Side-chain swaps in a minibinder against a DUF5643 domain-containing protein

The target is a DUF5643 domain-containing protein from Bacillales, or possibly one domain of it: MRFTVEKIKLTPITTNITTQMVLTDNSKFTLSPLAMSVGVDMFDDQGNKLNLINGNGWNATDGSVQTMDLRYHPFEAVPKTITLKPYVRLYEENQMGVYQLDENNEPKIQYIPELEVTLPIN

The starting binder has 68 residues: GILIEVYIYTKSLEIQYKKERDGKESFGVDVFDIKGKTKEEIEEIIKEVVEEESKDEDEVEVIVFNYN

Predicted structure:
Amino acid sequence: MRFTVEKIKLTPITTNITTQMVLTDNSKFTLSPLAMSVGVDMFDDQGNKLNLINGNGWNATDGSVQTMDLRYHPFEAVPKTITLKPYVRLYEENQMGVYQLDENNEPKIQYIPELEVTLPIN
Amino acid sequence: GILIEVYIYTKSLEIQYKKERDGKESFGVDVFDIKGKTKEEIEEIIKEVVEEESKDEDEVEVIVFNYN
């Protein structure tokens, strides 16, 4: 599995990225048809998380590539670096389409550390 | 057609959707902070998003997951 950042744009009202997730021959995972089951969390250089506002994307017909345009809330101050952490959501085994929840009733996520990307912003 | 999945969590509302036309597949997500919002306010957000995302679709399926 490969994760690439094609574009990043910081504005006063949003931080925007364009990404691709590519399944390799050694990866048989089917990407979820829904964006939030395969997503990206964004962090500044101090570890603060920017929350997602919305996103759009498309899958290649064979499911090998997922392209996403993601919009996050803006940084309060321009960070030195941005770290992007791709993740998957975990499903309940006996309930189709139902996410596992943590102790705060939020979806459990699993980061994919080998795909993590840190970008300099200056 | 469009499949819309609405996830209502304690502090957030997440609306995911998948559109399929002519063998092409696209998807989207909208996330809302709902801390302190009433049930009626949350339902209005859902209604507006569902109407906007489904307006050009010939088939619409909506599934709601309420975790509250």

All structures and binding effects here are computed estimates, and none has been tested by experiment.

The site is a target strand running from Ile53 to Ala60, together with nearby loops. The binder's third strand pairs with it through backbone hydrogen bonds, joining binder Phe27, Val29 and Val31 to target Gly57, Gly55 and Ile53. Binder Tyr9 rests on target loop residues Leu101 and Pro107, and binder Glu14 forms a salt bridge with target Arg89. Each mutant is made from the best binder so far, the current lead, and compared with it.

The first mutant has arginine in place of Tyr9, serine in place of Lys11 and glycine in place of Glu14. Against the starting design, predicted binding is far worse. The model cannot place this binder reliably, so its contacts are unknown. Losing the Tyr9 ring and the Glu14 salt bridge could both matter, and glycine also tends to destabilize strands.

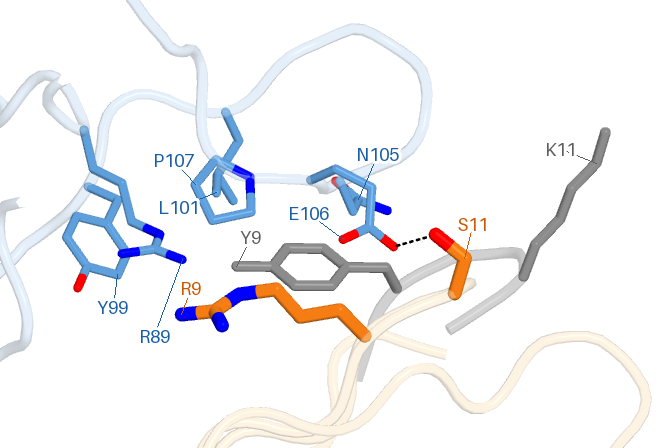
Arginine in place of Tyr9 and serine in place of Lys11 near target Leu101, Glu106 and Pro107, with old side chains gray, new ones orange and target residues blue. Only one of the repeated predictions is pictured each time, with dashes for its possible hydrogen bonds; the description keeps to bonds found in a majority of the models.

Next come tryptophan in place of Ser12, lysine in place of Phe27 and glutamine in place of Phe65. Swapped into the current lead, they impair predicted binding. Phe27 lies against target Ala35, Trp58 and Met68, a largely nonpolar patch, whereas lysine only grazes the target. Trp12 reaches target Leu52 and Arg89, but the binder moves and loses its salt bridge, and position 65 leaves the surface. Any of these losses could contribute.

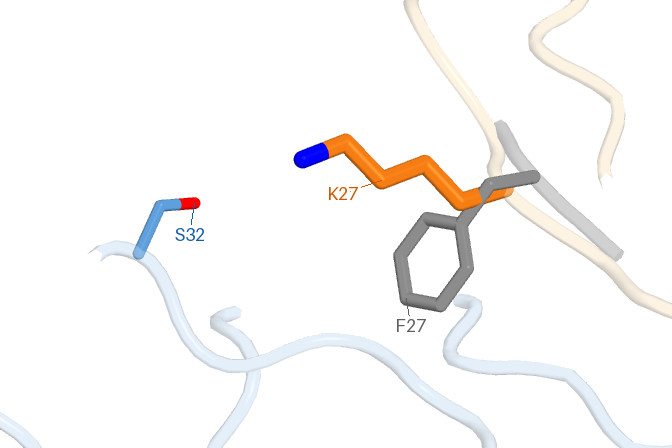
Lysine in place of Phe27 near target Ser32, with the old binder overlaid on the new pose.

Now consider tryptophan in place of Asp30. As far as predicted binding goes, it is beneficial. The aspartate hardly reaches target Ile53 and Asn54, while the broad indole ring lies against Asn54, probably burying more surface. Binder Lys11 and Ser12 also gain hydrogen bonds to target Glu106. This mutant becomes the current lead.

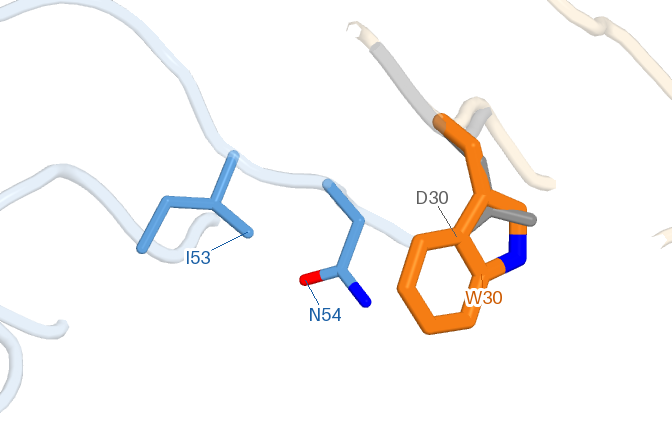
Tryptophan in place of Asp30 beside target Ile53 and Asn54.

The next mutant has phenylalanine in place of Tyr17, leucine in place of Phe27 and valine in place of Phe65. Modeling suggests that it loses affinity. The binder slides, so that Leu27 pairs with target Asn59 instead of Gly57 and touches Pro33 and Leu34. Binder Phe17 meets target Trp58, perhaps too little compensation for the lost Phe27 packing. Position 65 has no lasting contact before or after.

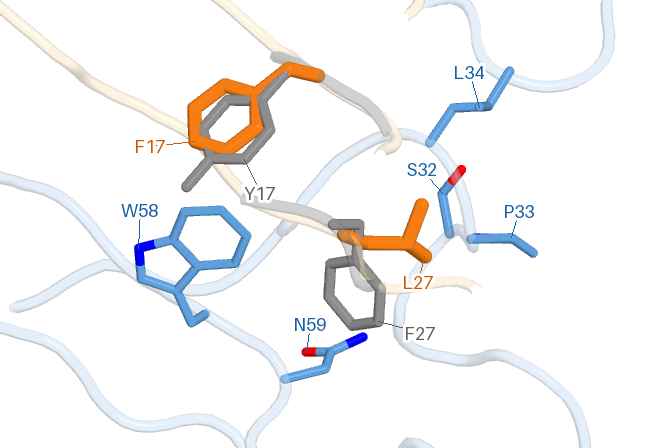
Leucine in place of Phe27 and phenylalanine in place of Tyr17 near target Pro33, Leu34, Trp58 and Asn59, with the old binder overlaid on the new pose.

Proline in place of Ser12, tyrosine in place of Phe27 and methionine in place of Val31 together appear detrimental to modeled binding. The strand slides here too, pairing binder Tyr27 with target Asn59 and binder Met31 with target Gly55. Proline touches target Pro107 but gives up serine's hydrogen bond to target Glu106. The individual costs cannot be separated.

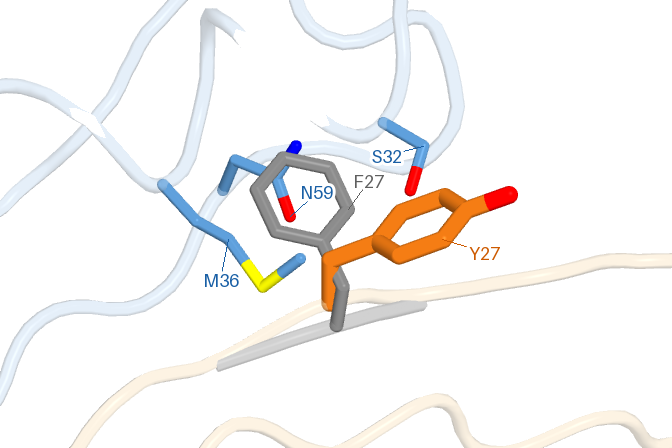
Tyrosine in place of Phe27 near target Met36 and Asn59, with the old binder overlaid on the new pose.

Per the model, tryptophan in place of Gln16 probably leaves affinity unchanged. Glutamine touches target Met36 and hydrogen bonds to target Tyr99. Tryptophan trades that bond for contact with target Leu34 and Ala35, while binder Phe27 and Val29 lose some packing. Gains and losses seem to cancel, and Gln16 stays.

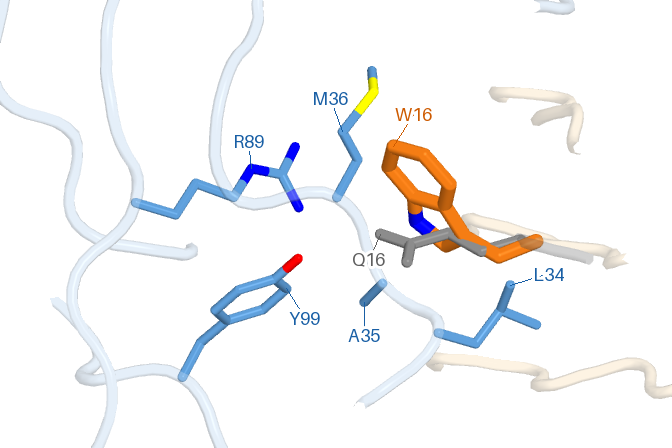
Tryptophan in place of Gln16 near target Leu34, Ala35, Met36 and Tyr99.

With valine in place of Glu5, the mutant is predicted to be about equivalent to the current lead. Glutamate leans on target Leu34, and the shorter valine finds no regular partner. That contact seems dispensable, but the swap is not kept.

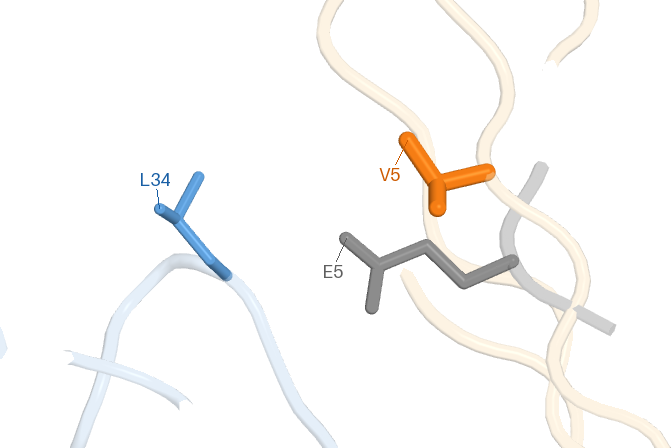
Valine in place of Glu5 near target Leu34.

Introduced into the current lead, phenylalanine in place of Val29 boosts predicted binding. The backbone bond to target Gly55 and the contact with target Met36 remain, and the ring extends to target Leu52, Asn54 and Leu70. It probably fills hydrophobic space that valine cannot reach, outweighing contacts lost at target Tyr99. Phe29 is carried forward alongside Trp30.

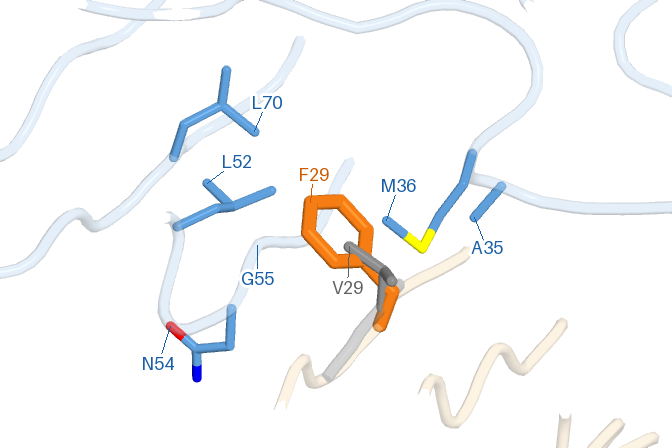
Phenylalanine in place of Val29 among target Met36, Leu52, Asn54, Gly55 and Leu70.

Take next arginine in place of Tyr7, tryptophan in place of Tyr17 and glutamate in place of Lys47. For predicted binding, the combination is neutral. Tyr7 has no stable contact in the current lead, whereas arginine bonds to the backbone of target Gly97 and lies on Tyr99. Position 17 still only brushes the target, and position 47, on the binder's helix, stays clear. The added contacts bring no evident gain, and the swaps are dropped.

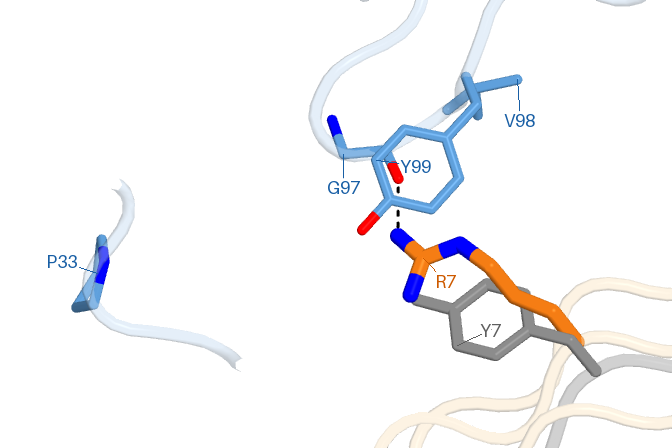
Arginine in place of Tyr7 near target Gly97, Val98 and Tyr99.

With leucine in place of Ser26, modeling suggests that the binder retains about the same affinity. Leucine settles on target Trp58, which serine scarcely reaches. However, the binder shifts and its Glu14 and Gln16 leave target Met36, possibly offsetting the gain. The current lead stands.

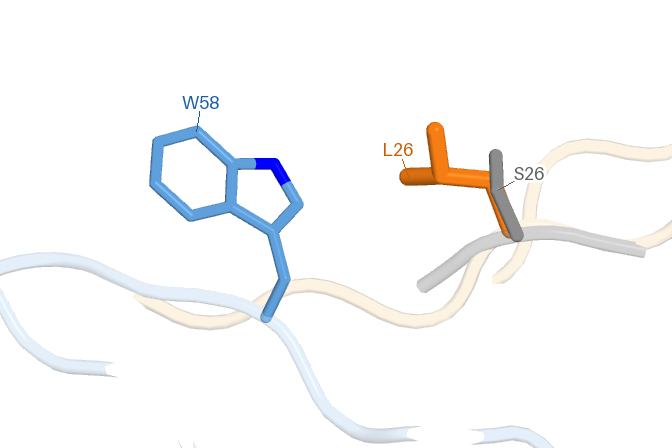
Leucine in place of Ser26 beside target Trp58, with the old binder overlaid on the new pose.

Leucine in place of Ser26, now joined by valine in place of Phe27 and asparagine in place of Asp33, appears beneficial to modeled binding. Leu26 again covers target Trp58, while Val27 touches target Pro33 and pairs with Asn59. Asp33 has no regular partner, but binder Asn33 pairs with target Ile53 and hydrogen bonds to the backbone of Leu52.

Notice that the strand pairing has slipped by two residues. Binder Phe29 now pairs with target Gly57 and takes over much of Phe27's old patch, including target Trp58, Gln66 and Met68. Earlier mutants slip and fare worse, so the advantage may lie in refilling this patch while extending the pairing to Asn33. No single swap can be credited, and all three enter the current lead.

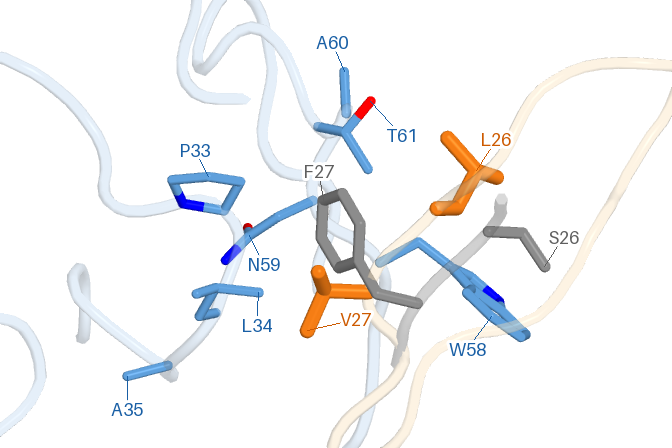
Valine in place of Phe27 and leucine in place of Ser26 near target Pro33, Trp58 and Asn59, with the old binder overlaid on the new pose.

Tyrosine in place of Phe65 probably does not alter affinity, according to the model. Neither ring holds a contact with the target, so the added hydroxyl has no apparent partner there. Phe65 stays.

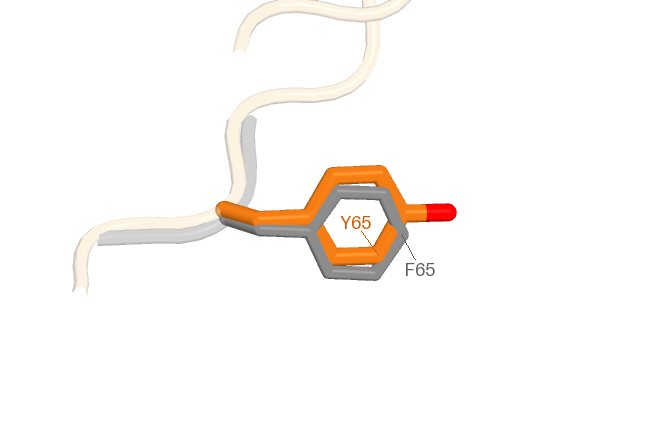
Tyrosine in place of Phe65, with no target residue close enough to draw.

Another mutant has asparagine in place of Tyr9, tyrosine in place of Trp30 and threonine in place of Val31. Relative to the current lead, predicted binding is far worse. Asparagine loses tyrosine's hold on target Leu101 and Pro107. Threonine keeps the backbone bond to target Gly55 but loses target Met36 and Leu52, while either ring at position 30 touches target Asn56. Putting polar groups where nonpolar surfaces meet is a plausible cause.

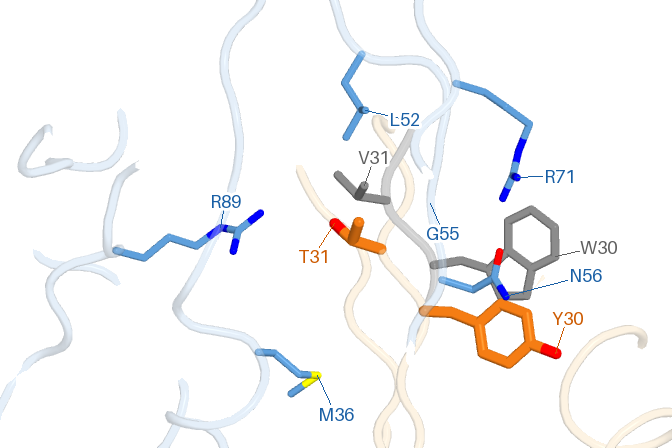
Threonine in place of Val31 and tyrosine in place of Trp30 near target Met36, Leu52, Gly55 and Asn56.

Swapped into the current lead, glutamate in place of Gln16, tyrosine in place of Val27 and proline in place of Val31 severely impair predicted binding. Position 16 moves its hydrogen bond from the backbone of target Ala35 to that of Met36. The strand returns to its original alignment, with Tyr27 opposite target Gly57, and binder Tyr17 and Lys19 leave target Trp58. Pro31 makes no backbone bond, and its lack of an amide hydrogen may disrupt the pairing.

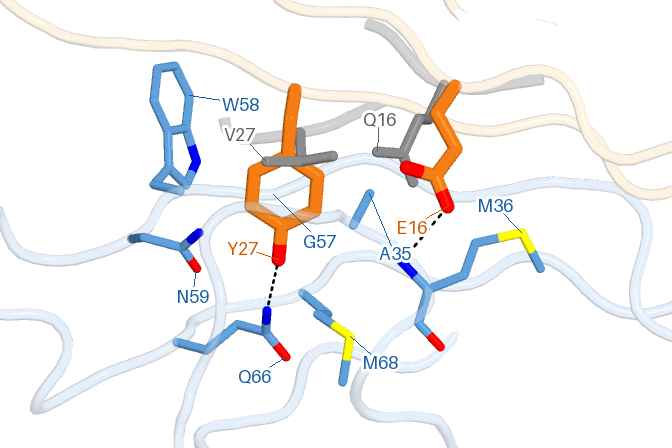
Tyrosine in place of Val27 and glutamate in place of Gln16 near target Ala35, Met36, Gly57 and Gln66, with the old binder overlaid on the new pose.

Phenylalanine in place of Tyr67 is neutral as far as computed binding goes. Both rings touch target Leu101, and the hydrogen bond to target Asn105 comes from the binder's backbone, so the hydroxyl seems unnecessary. The current lead keeps Tyr67.

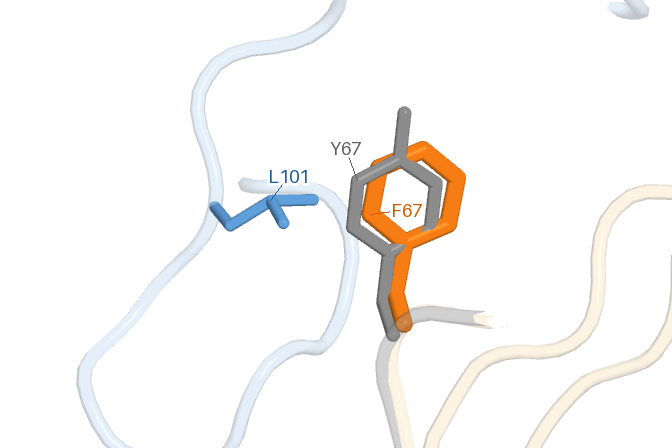
Phenylalanine in place of Tyr67 beside target Leu101.

With leucine in place of Tyr9, glycine in place of Ser12 and proline in place of Val27, modeling suggests a large loss of affinity. Leucine keeps target Pro107 but misses Leu101, and glycine loses serine's hydrogen bonds to target Glu106. Proline still pairs with target Asn59 but leaves Pro33. Weaker loop contacts and the poor fit of glycine and proline in strands may all contribute.

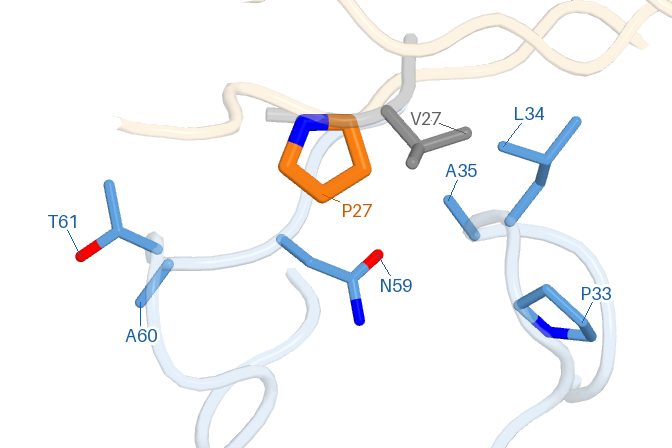
Proline in place of Val27 near target Pro33 and Asn59.

The best design overall carries Leu26, Val27, Phe29, Trp30 and Asn33. Its interface is modeled with confidence, and it is predicted to bind far better than the start: GILIEVYIYTKSLEIQYKKERDGKELVGFWVFNIKGKTKEEIEEIIKEVVEEESKDEDEVEVIVFNYN

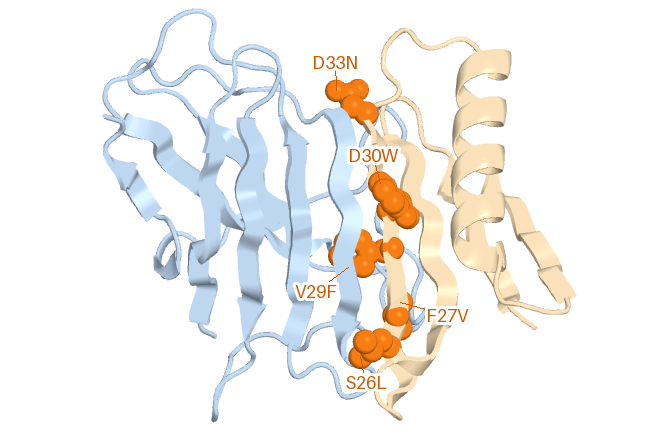
The final complex, with the target pale blue, the binder pale orange and side chains that differ from the start as orange spheres.

The predictions favor a binder strand paired along target Ile53 to Asn59, with large aromatic side chains at binder positions 29 and 30. Phe29 and Trp30 have the clearest support, since each helps as a single swap. Leu26, Val27 and Asn33 are favored as a set, supplying nonpolar contacts at one end of the strand and hydrogen bonds at the other.

The predictions also favor keeping binder Tyr9 on the target's nonpolar loop residues, Ser12 bonded to target Glu106, acidic Glu14 beside target Arg89 and nonpolar Val31 against target Met36 and Leu52, although that evidence comes from combined swaps. With the same caution, they argue against proline or glycine in the contacting strands and polar replacements at binder positions 9 and 31. The single swaps at binder positions 5, 16, 65 and 67 make little predicted difference, so an added contact should always be weighed against what it displaces.